Biochemist: The target is a leucine-rich repeat domain-containing protein from a Chitinophagaceae bacterium, possibly just one domain of it.

Its sequence: MFDVTAFFYLDMAKQNKRLKWRFEKMANAMLPYYHQLDFRLVDDFDDEAFAYVMPKVKGINMLDLNETEIGNVSIERISKIEYVKELRIKGCKAVNNEAIPFINDVPQLEYLHAKGTGITIDGLLQMKPNEHFRELLFSDDAGEDIAEKMARLKTILPNCRFIIDGKPYT

The starting 65-residue minibinder: MKLTKEERKALKKKRAKEKIKKLLEDEDPRERERRLRNPVVYFVENEDGGVLMFLVDGDNISMLV

Structure prediction before any mutation:
Amino acid sequence: MFDVTAFFYLDMAKQNKRLKWRFEKMANAMLPYYHQLDFRLVDDFDDEAFAYVMPKVKGINMLDLNETEIGNVSIERISKIEYVKELRIKGCKAVNNEAIPFINDVPQLEYLHAKGTGITIDGLLQMKPNEHFRELLFSDDAGEDIAEKMARLKTILPNCRFIIDGKPYT
Amino acid sequence: MKLTKEERKALKKKRAKEKIKKLLEDEDPRERERRLRNPVVYFVENEDGGVLMFLVDGDNISMLV
């Protein structure tokens, strides 16, 4: 008889061994502060990999996670870093509107590149008022006139430039 | 037929640098300006699934681990 609990623990040990083999040297070499970190050339970079590599990091000017497999859990971890000024998560399909509360908590965030995620205008309307937010890139998949929603978003983020599906919004 | 350990390591490093250079060719001017002012750390996966860490400082690409 297979014990479901024992199977669960064995699977966790396998995942930990793979993470260690792939990332241990760099996780140990990570410094507290970086200008830019770029993960675009790492295949299958997911929430478990992010959690393994990033614990020593305290501040980042630009974090590029475009096209990686990170999800809302990694956005929560990012919200606990001392600062992240620019976050690029283009094409992170596992990120959606559930990440918005965490995005609100990312210290000193000024630039968010979220095109090709599950983040929508309706989620963005739950953003906290922020005069320091400078640029927001996202996808509009609603197919409806968004003018009224954008007027509200401009009140929330009054100094922010918006780029929707690669086109500046005026 | 079979590369030495040192030859495999050198090939992995060379291929990883080529991936970084290819990525940099597609930089827009704002990204290039930022990178030229501040060094960037790139993480690059090799063929066996291990990940290498590189510092790019201007035109210099050096492996960290």

What does the site look like?

Structural biologist: It spans a target helix carrying W21, R22 and M26, and an extended stretch from Y34 to D43. The binder's first strand runs along that stretch, making backbone hydrogen bonds, while its second helix approaches the target's E86, R88 and R161. All the structures and binding effects here are computed, and none has been checked by experiment.

Biochemist: In the binder's first strand, Y42 rests against the target's D38. What does Y42→R do?

Structural biologist: It is disfavored by the calculation. Arginine forms a salt bridge with D38 but also comes close to the target's R40. That repulsion, or the loss of the aromatic ring, may outweigh the new pairing.

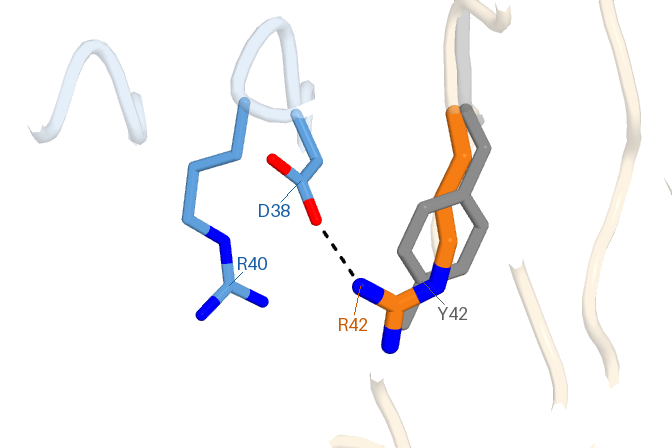
Y42→R near the target's D38 and R40, with the old side chain gray, the new one orange and target residues blue. In every panel, a dashed line is a polar contact in that particular model; the description keeps to bonds found in a majority of the models.

Biochemist: Binder V44, on the same strand, contacts the target's L41. How about V44→Y?

Structural biologist: The modelled interface deteriorates sharply. Tyrosine still meets L41, but binder E45 loses its packing against target D43, and binder G49 its hydrogen bond to target R22. The large ring probably disturbs the fit nearby.

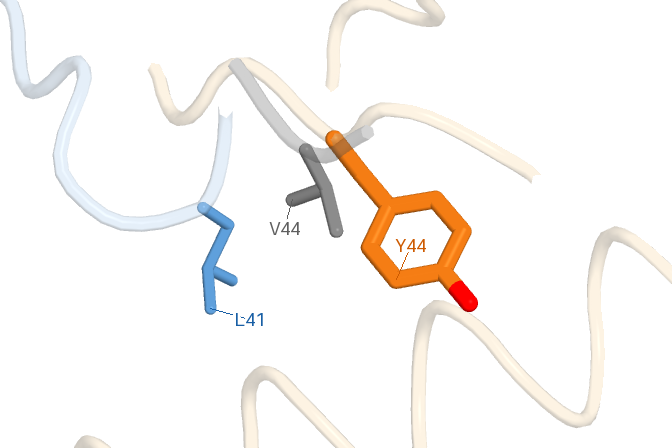
V44→Y beside the target's L41.

Biochemist: Binder F43 sits against the target's M26, M30 and F39, and its backbone bonds to target D38. And F43→W?

Structural biologist: A large predicted loss. Tryptophan keeps the methionines and reaches target A29, but gives up F39 and the backbone bond to D38. It seems too bulky to occupy this hydrophobic patch with the strands still properly paired.

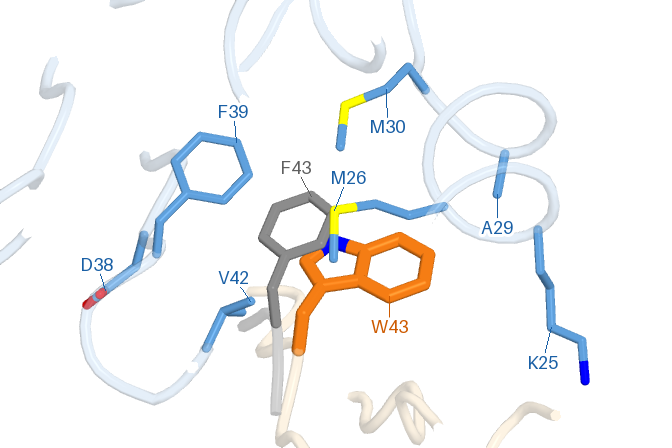
F43→W among the target's K25, M26, A29, M30, D38, F39 and V42.

Biochemist: The binder's C-terminal V65 touches the target's K25 and M26. What happens with V65→E?

Structural biologist: That is predicted to be very harmful. Glutamate makes no lasting contact with the target, even with lysine as a potential partner. Valine presumably supplies nonpolar packing that a carboxylate cannot.

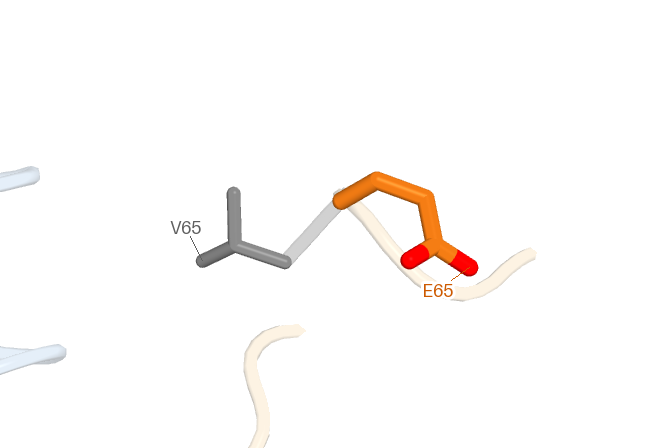
V65→E, with the old binder laid onto the new pose and no target residue close enough to draw.

Biochemist: I20, in the binder's first helix, only grazes the target's L41. What about I20→M?

Structural biologist: The calculation disfavors it. Methionine grazes L41 too, so the contacts don't explain the difference.

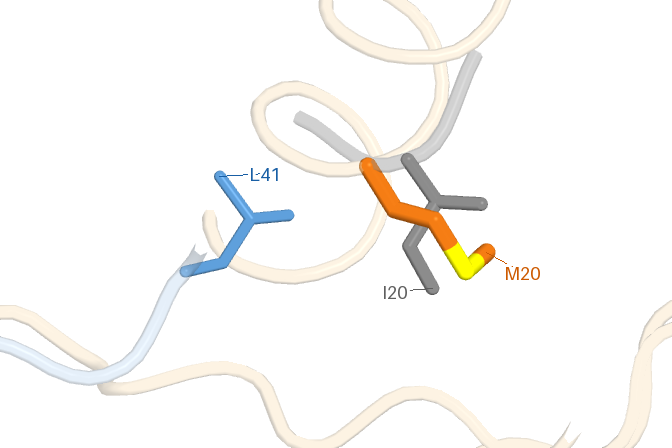
I20→M near the target's L41.

Biochemist: L52, in the binder's second strand, has marginal contact with the target's M26. How does L52→V fare?

Structural biologist: It gives a predicted loss, with the same marginal contact. The smaller side chain might weaken the binder's own packing, but that is a guess.

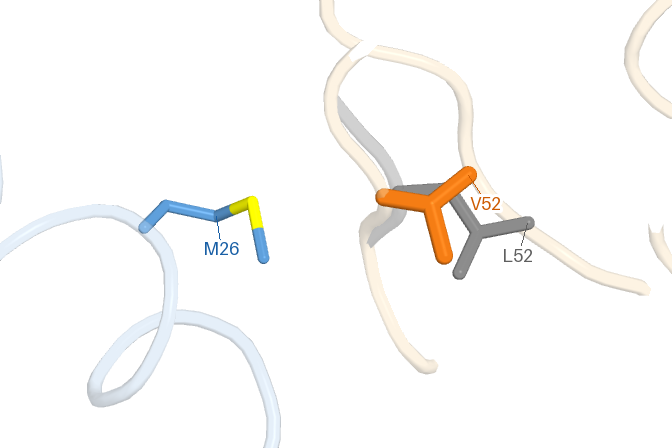
L52→V near the target's M26.

Biochemist: Back at binder V44, against the target's L41, what does V44→T do?

Structural biologist: This mutant is strongly disfavored by the calculation. Threonine still touches L41, but packing is lost between binder E45 and target D43, and between binder M53 and target M26. Threonine is nearly valine's shape, with a hydroxyl in place of a methyl. Together with the tyrosine result, that suggests the position needs to be both compact and nonpolar.

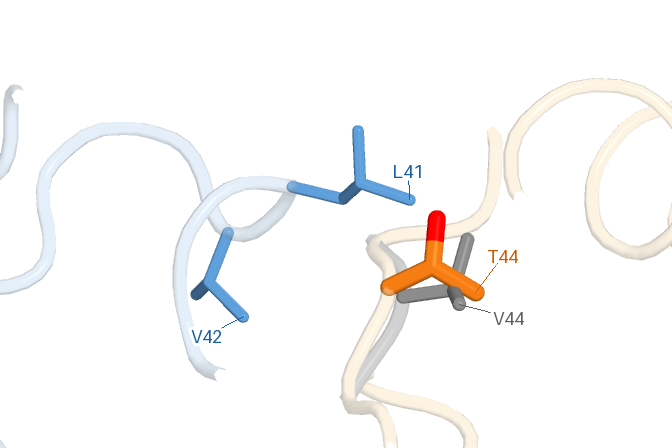
V44→T beside the target's L41 and V42.

Biochemist: D48, in a binder loop, lies against the target's W21. And D48→S?

Structural biologist: The modelled interface deteriorates. Serine hardly reaches W21, and its smaller size may leave the ring less well covered.

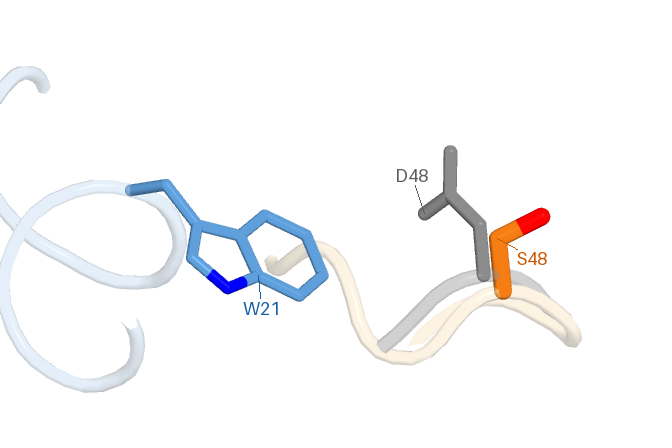
D48→S near the target's W21.

Biochemist: Binder E45 forms a salt bridge with the target's R22 and hydrogen bonds to the backbone of target L41 and D43. It also rests against D43, close to its negative charge. What about E45→W?

Structural biologist: It is predicted to be harmful. Tryptophan lies against the target's R22, V42 and D43 and retains the backbone bond to L41. The salt bridge and the hydrogen bond to D43 disappear, though, and the added packing apparently cannot make up for having neither polar contact.

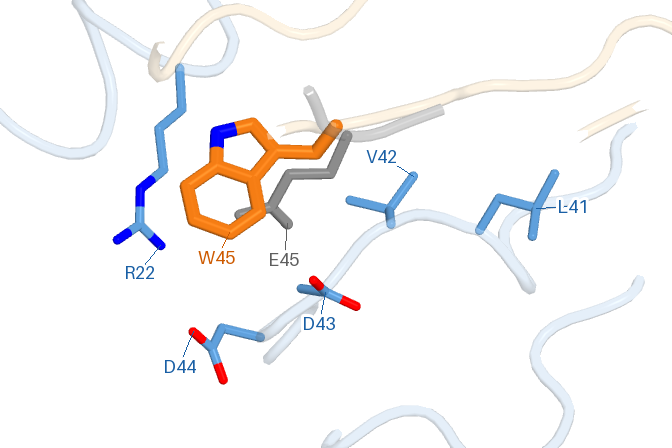
E45→W among the target's R22, L41, V42, D43 and D44.

Biochemist: N38, in the loop before the binder's first strand, touches the target's H35 and hydrogen bonds to it. What does N38→S do?

Structural biologist: It is favored by the calculation, and this mutant becomes the working design. Serine stays against H35 but now hydrogen bonds to target Q36 through both backbone and side chain. The shorter residue may let the loop settle closer to the target's strand. Meanwhile, binder E31 switches its salt bridge from target R88 to R40, though that R40 pairing also appears in disfavored mutants.

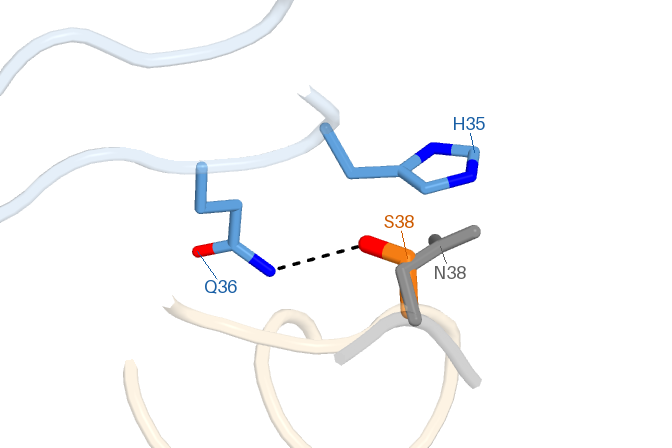
N38→S beside the target's H35 and Q36.

Biochemist: Binder V41 contacts the target's Y34 and L37, with backbone bonds to target Q36 and D38. With S38 in place, how does V41→I compare?

Structural biologist: It is predicted to be harmless, but no better, so valine stays. Isoleucine preserves all those contacts. Both residues are nonpolar and beta-branched, which suits a strand, and there appears to be room for the extra carbon.

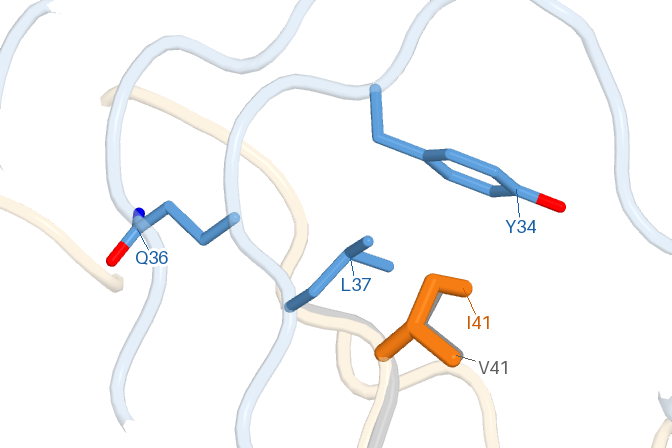
V41→I beside the target's Y34, Q36 and L37.

Biochemist: G50, in the binder's second strand, just brushes the target's W21. And G50→A?

Structural biologist: The modelled interface is about as good as before, and glycine is retained. Alanine brushes target W21 and R22, while binder G49 loses its backbone bond to R22. The methyl seems tolerated without adding useful packing.

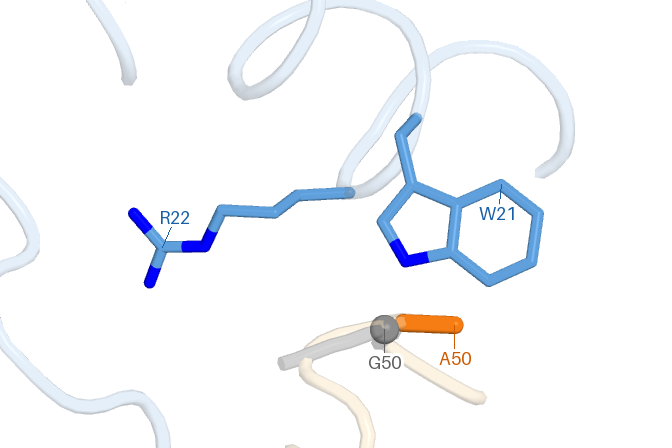
G50→A near the target's W21 and R22.

Biochemist: Returning to binder D48, against the target's W21, what about D48→N?

Structural biologist: The calculation is essentially indifferent, so aspartate stays. Asparagine touches W21 only lightly, and binder G49 again loses its bond to target R22. The negative charge looks dispensable. Serine's contact was light too, so contacts alone don't separate them, although asparagine better preserves aspartate's size.

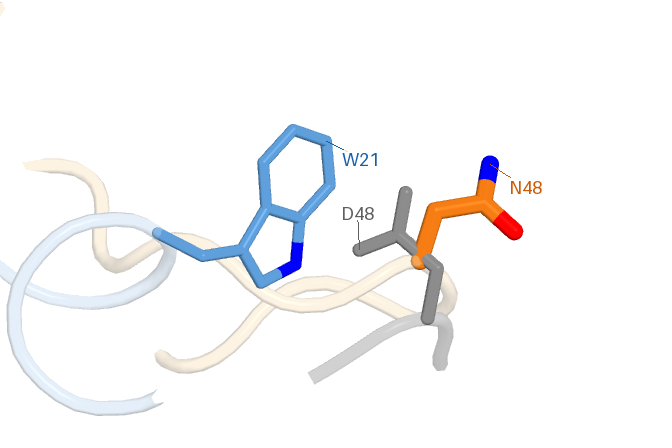
D48→N near the target's W21.

Biochemist: Binder Y42 still rests against the target's D38. What does Y42→R do in the working design, alongside S38?

Structural biologist: Again there is a predicted loss. Arginine makes the same salt bridge to D38 and has the same positively charged neighbor, target R40. Both backgrounds suggest that a charge pair must be judged together with its surroundings.

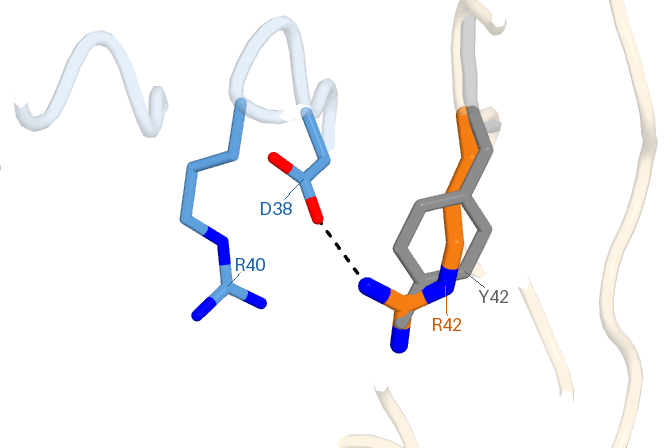
Y42→R in the S38 background, near the target's D38 and R40.

Biochemist: R35, in the binder's second helix, makes only glancing contact with the target's Q36. How about R35→H?

Structural biologist: It is predicted to be neutral and is not carried forward. Histidine has no persistent target contact. Nearby salt bridges shift, with binder R34 reaching target D38, but the side chain at 35 probably contributes little directly.

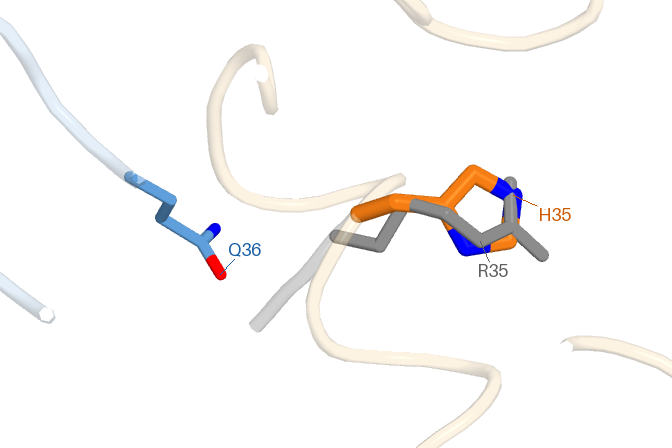
R35→H near the target's Q36.

Biochemist: V40, in the binder's first strand, leans on the target's Q36. What happens with V40→L?

Structural biologist: The predicted loss is large. Leucine still contacts Q36, while the distant binder D48 loses its packing with target W21. The local contacts don't explain so large an effect, but a longer side chain without beta branching might shift how the strand sits.

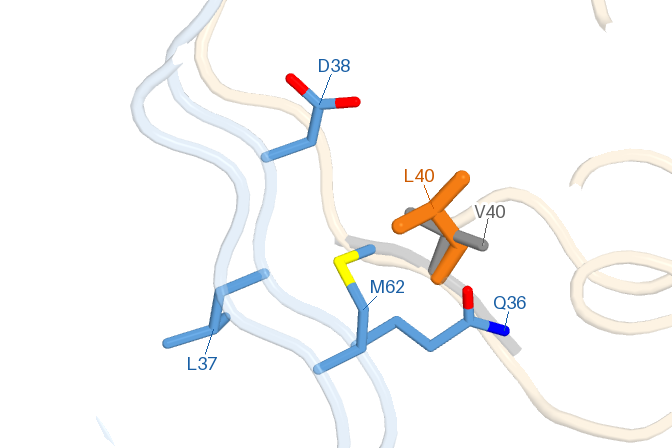
V40→L among the target's Q36, L37, D38 and M62.

Biochemist: Binder E45 still pairs with the target's R22, bonds to the backbone of target L41 and D43, and sits near D43's charge. What does E45→T do?

Structural biologist: The modelled interface improves, and T45 joins S38 in the working design. Threonine trades the salt bridge for a hydrogen bond to R22, keeps the bonds to L41 and D43, and removes the negative charge next to D43. Tryptophan also removed that charge, so the likely advantage is relieving repulsion while preserving polar contacts. Farther away, binder P39 gains a backbone bond with target Q36, and binder R34 a salt bridge with target E135.

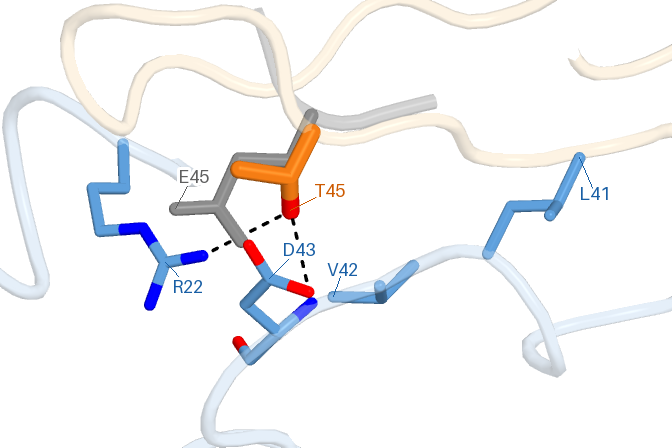
E45→T among the target's R22, L41, V42 and D43.

Biochemist: E47, in a binder loop, has no consistent contact with the target. And E47→D?

Structural biologist: The prediction is practically unchanged, so glutamate stays. Aspartate has the same charge and likewise finds no steady partner.

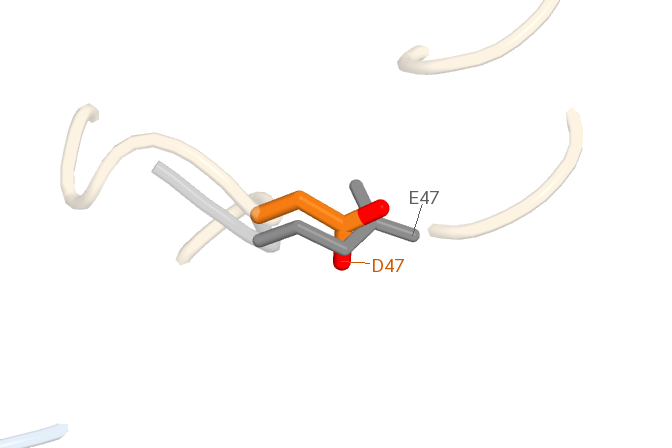
E47→D, with no target residue close enough to draw.

Biochemist: Which design comes out best overall?

Structural biologist: The one carrying N38→S/E45→T. The calculation strongly favors it over the start, and its interface is predicted with confidence.

Its sequence: MKLTKEERKALKKKRAKEKIKKLLEDEDPRERERRLRSPVVYFVTNEDGGVLMFLVDGDNISMLV

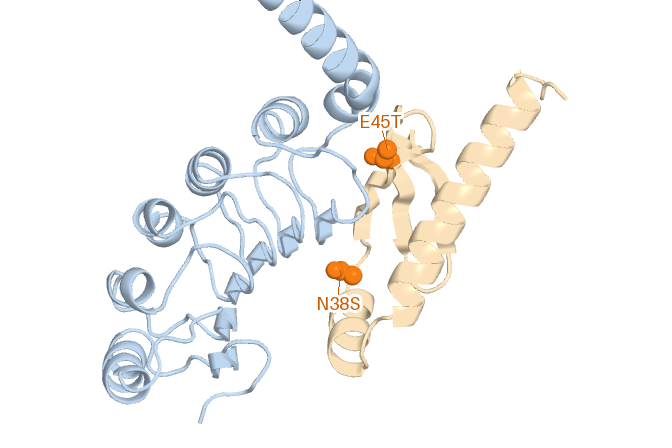
The final complex, with the target pale blue, the binder pale orange and the side chains that differ from the start as orange spheres.

Biochemist: So what does this target want from a binder?

Structural biologist: The predictions favor a strand paired with the target's backbone from Q36 to D43, carrying closely fitted nonpolar side chains. That means phenylalanine at binder position 43 against target M26, M30 and F39, valine at 40 and 44, and valine or isoleucine at 41. Binder V51, M53 and V65 add nonpolar contact with the target's helix.

At the ends of the strand, the predictions favor small hydrogen-bonding residues: serine at binder position 38 for target Q36, and threonine at 45 for target R22 and D43. Beside target W21, position 48 does better with aspartate or asparagine than with serine. They also favor keeping binder I20 and L52, despite their slight target contact, whereas positions 35, 47 and 50 tolerate the replacements tried.

The things to avoid, by these calculations, are extra bulk at binder positions 40, 43, 44 and 45, a polar residue at 44, an acidic one at 65, and arginine at 42, where reaching the target's D38 also means approaching its R40.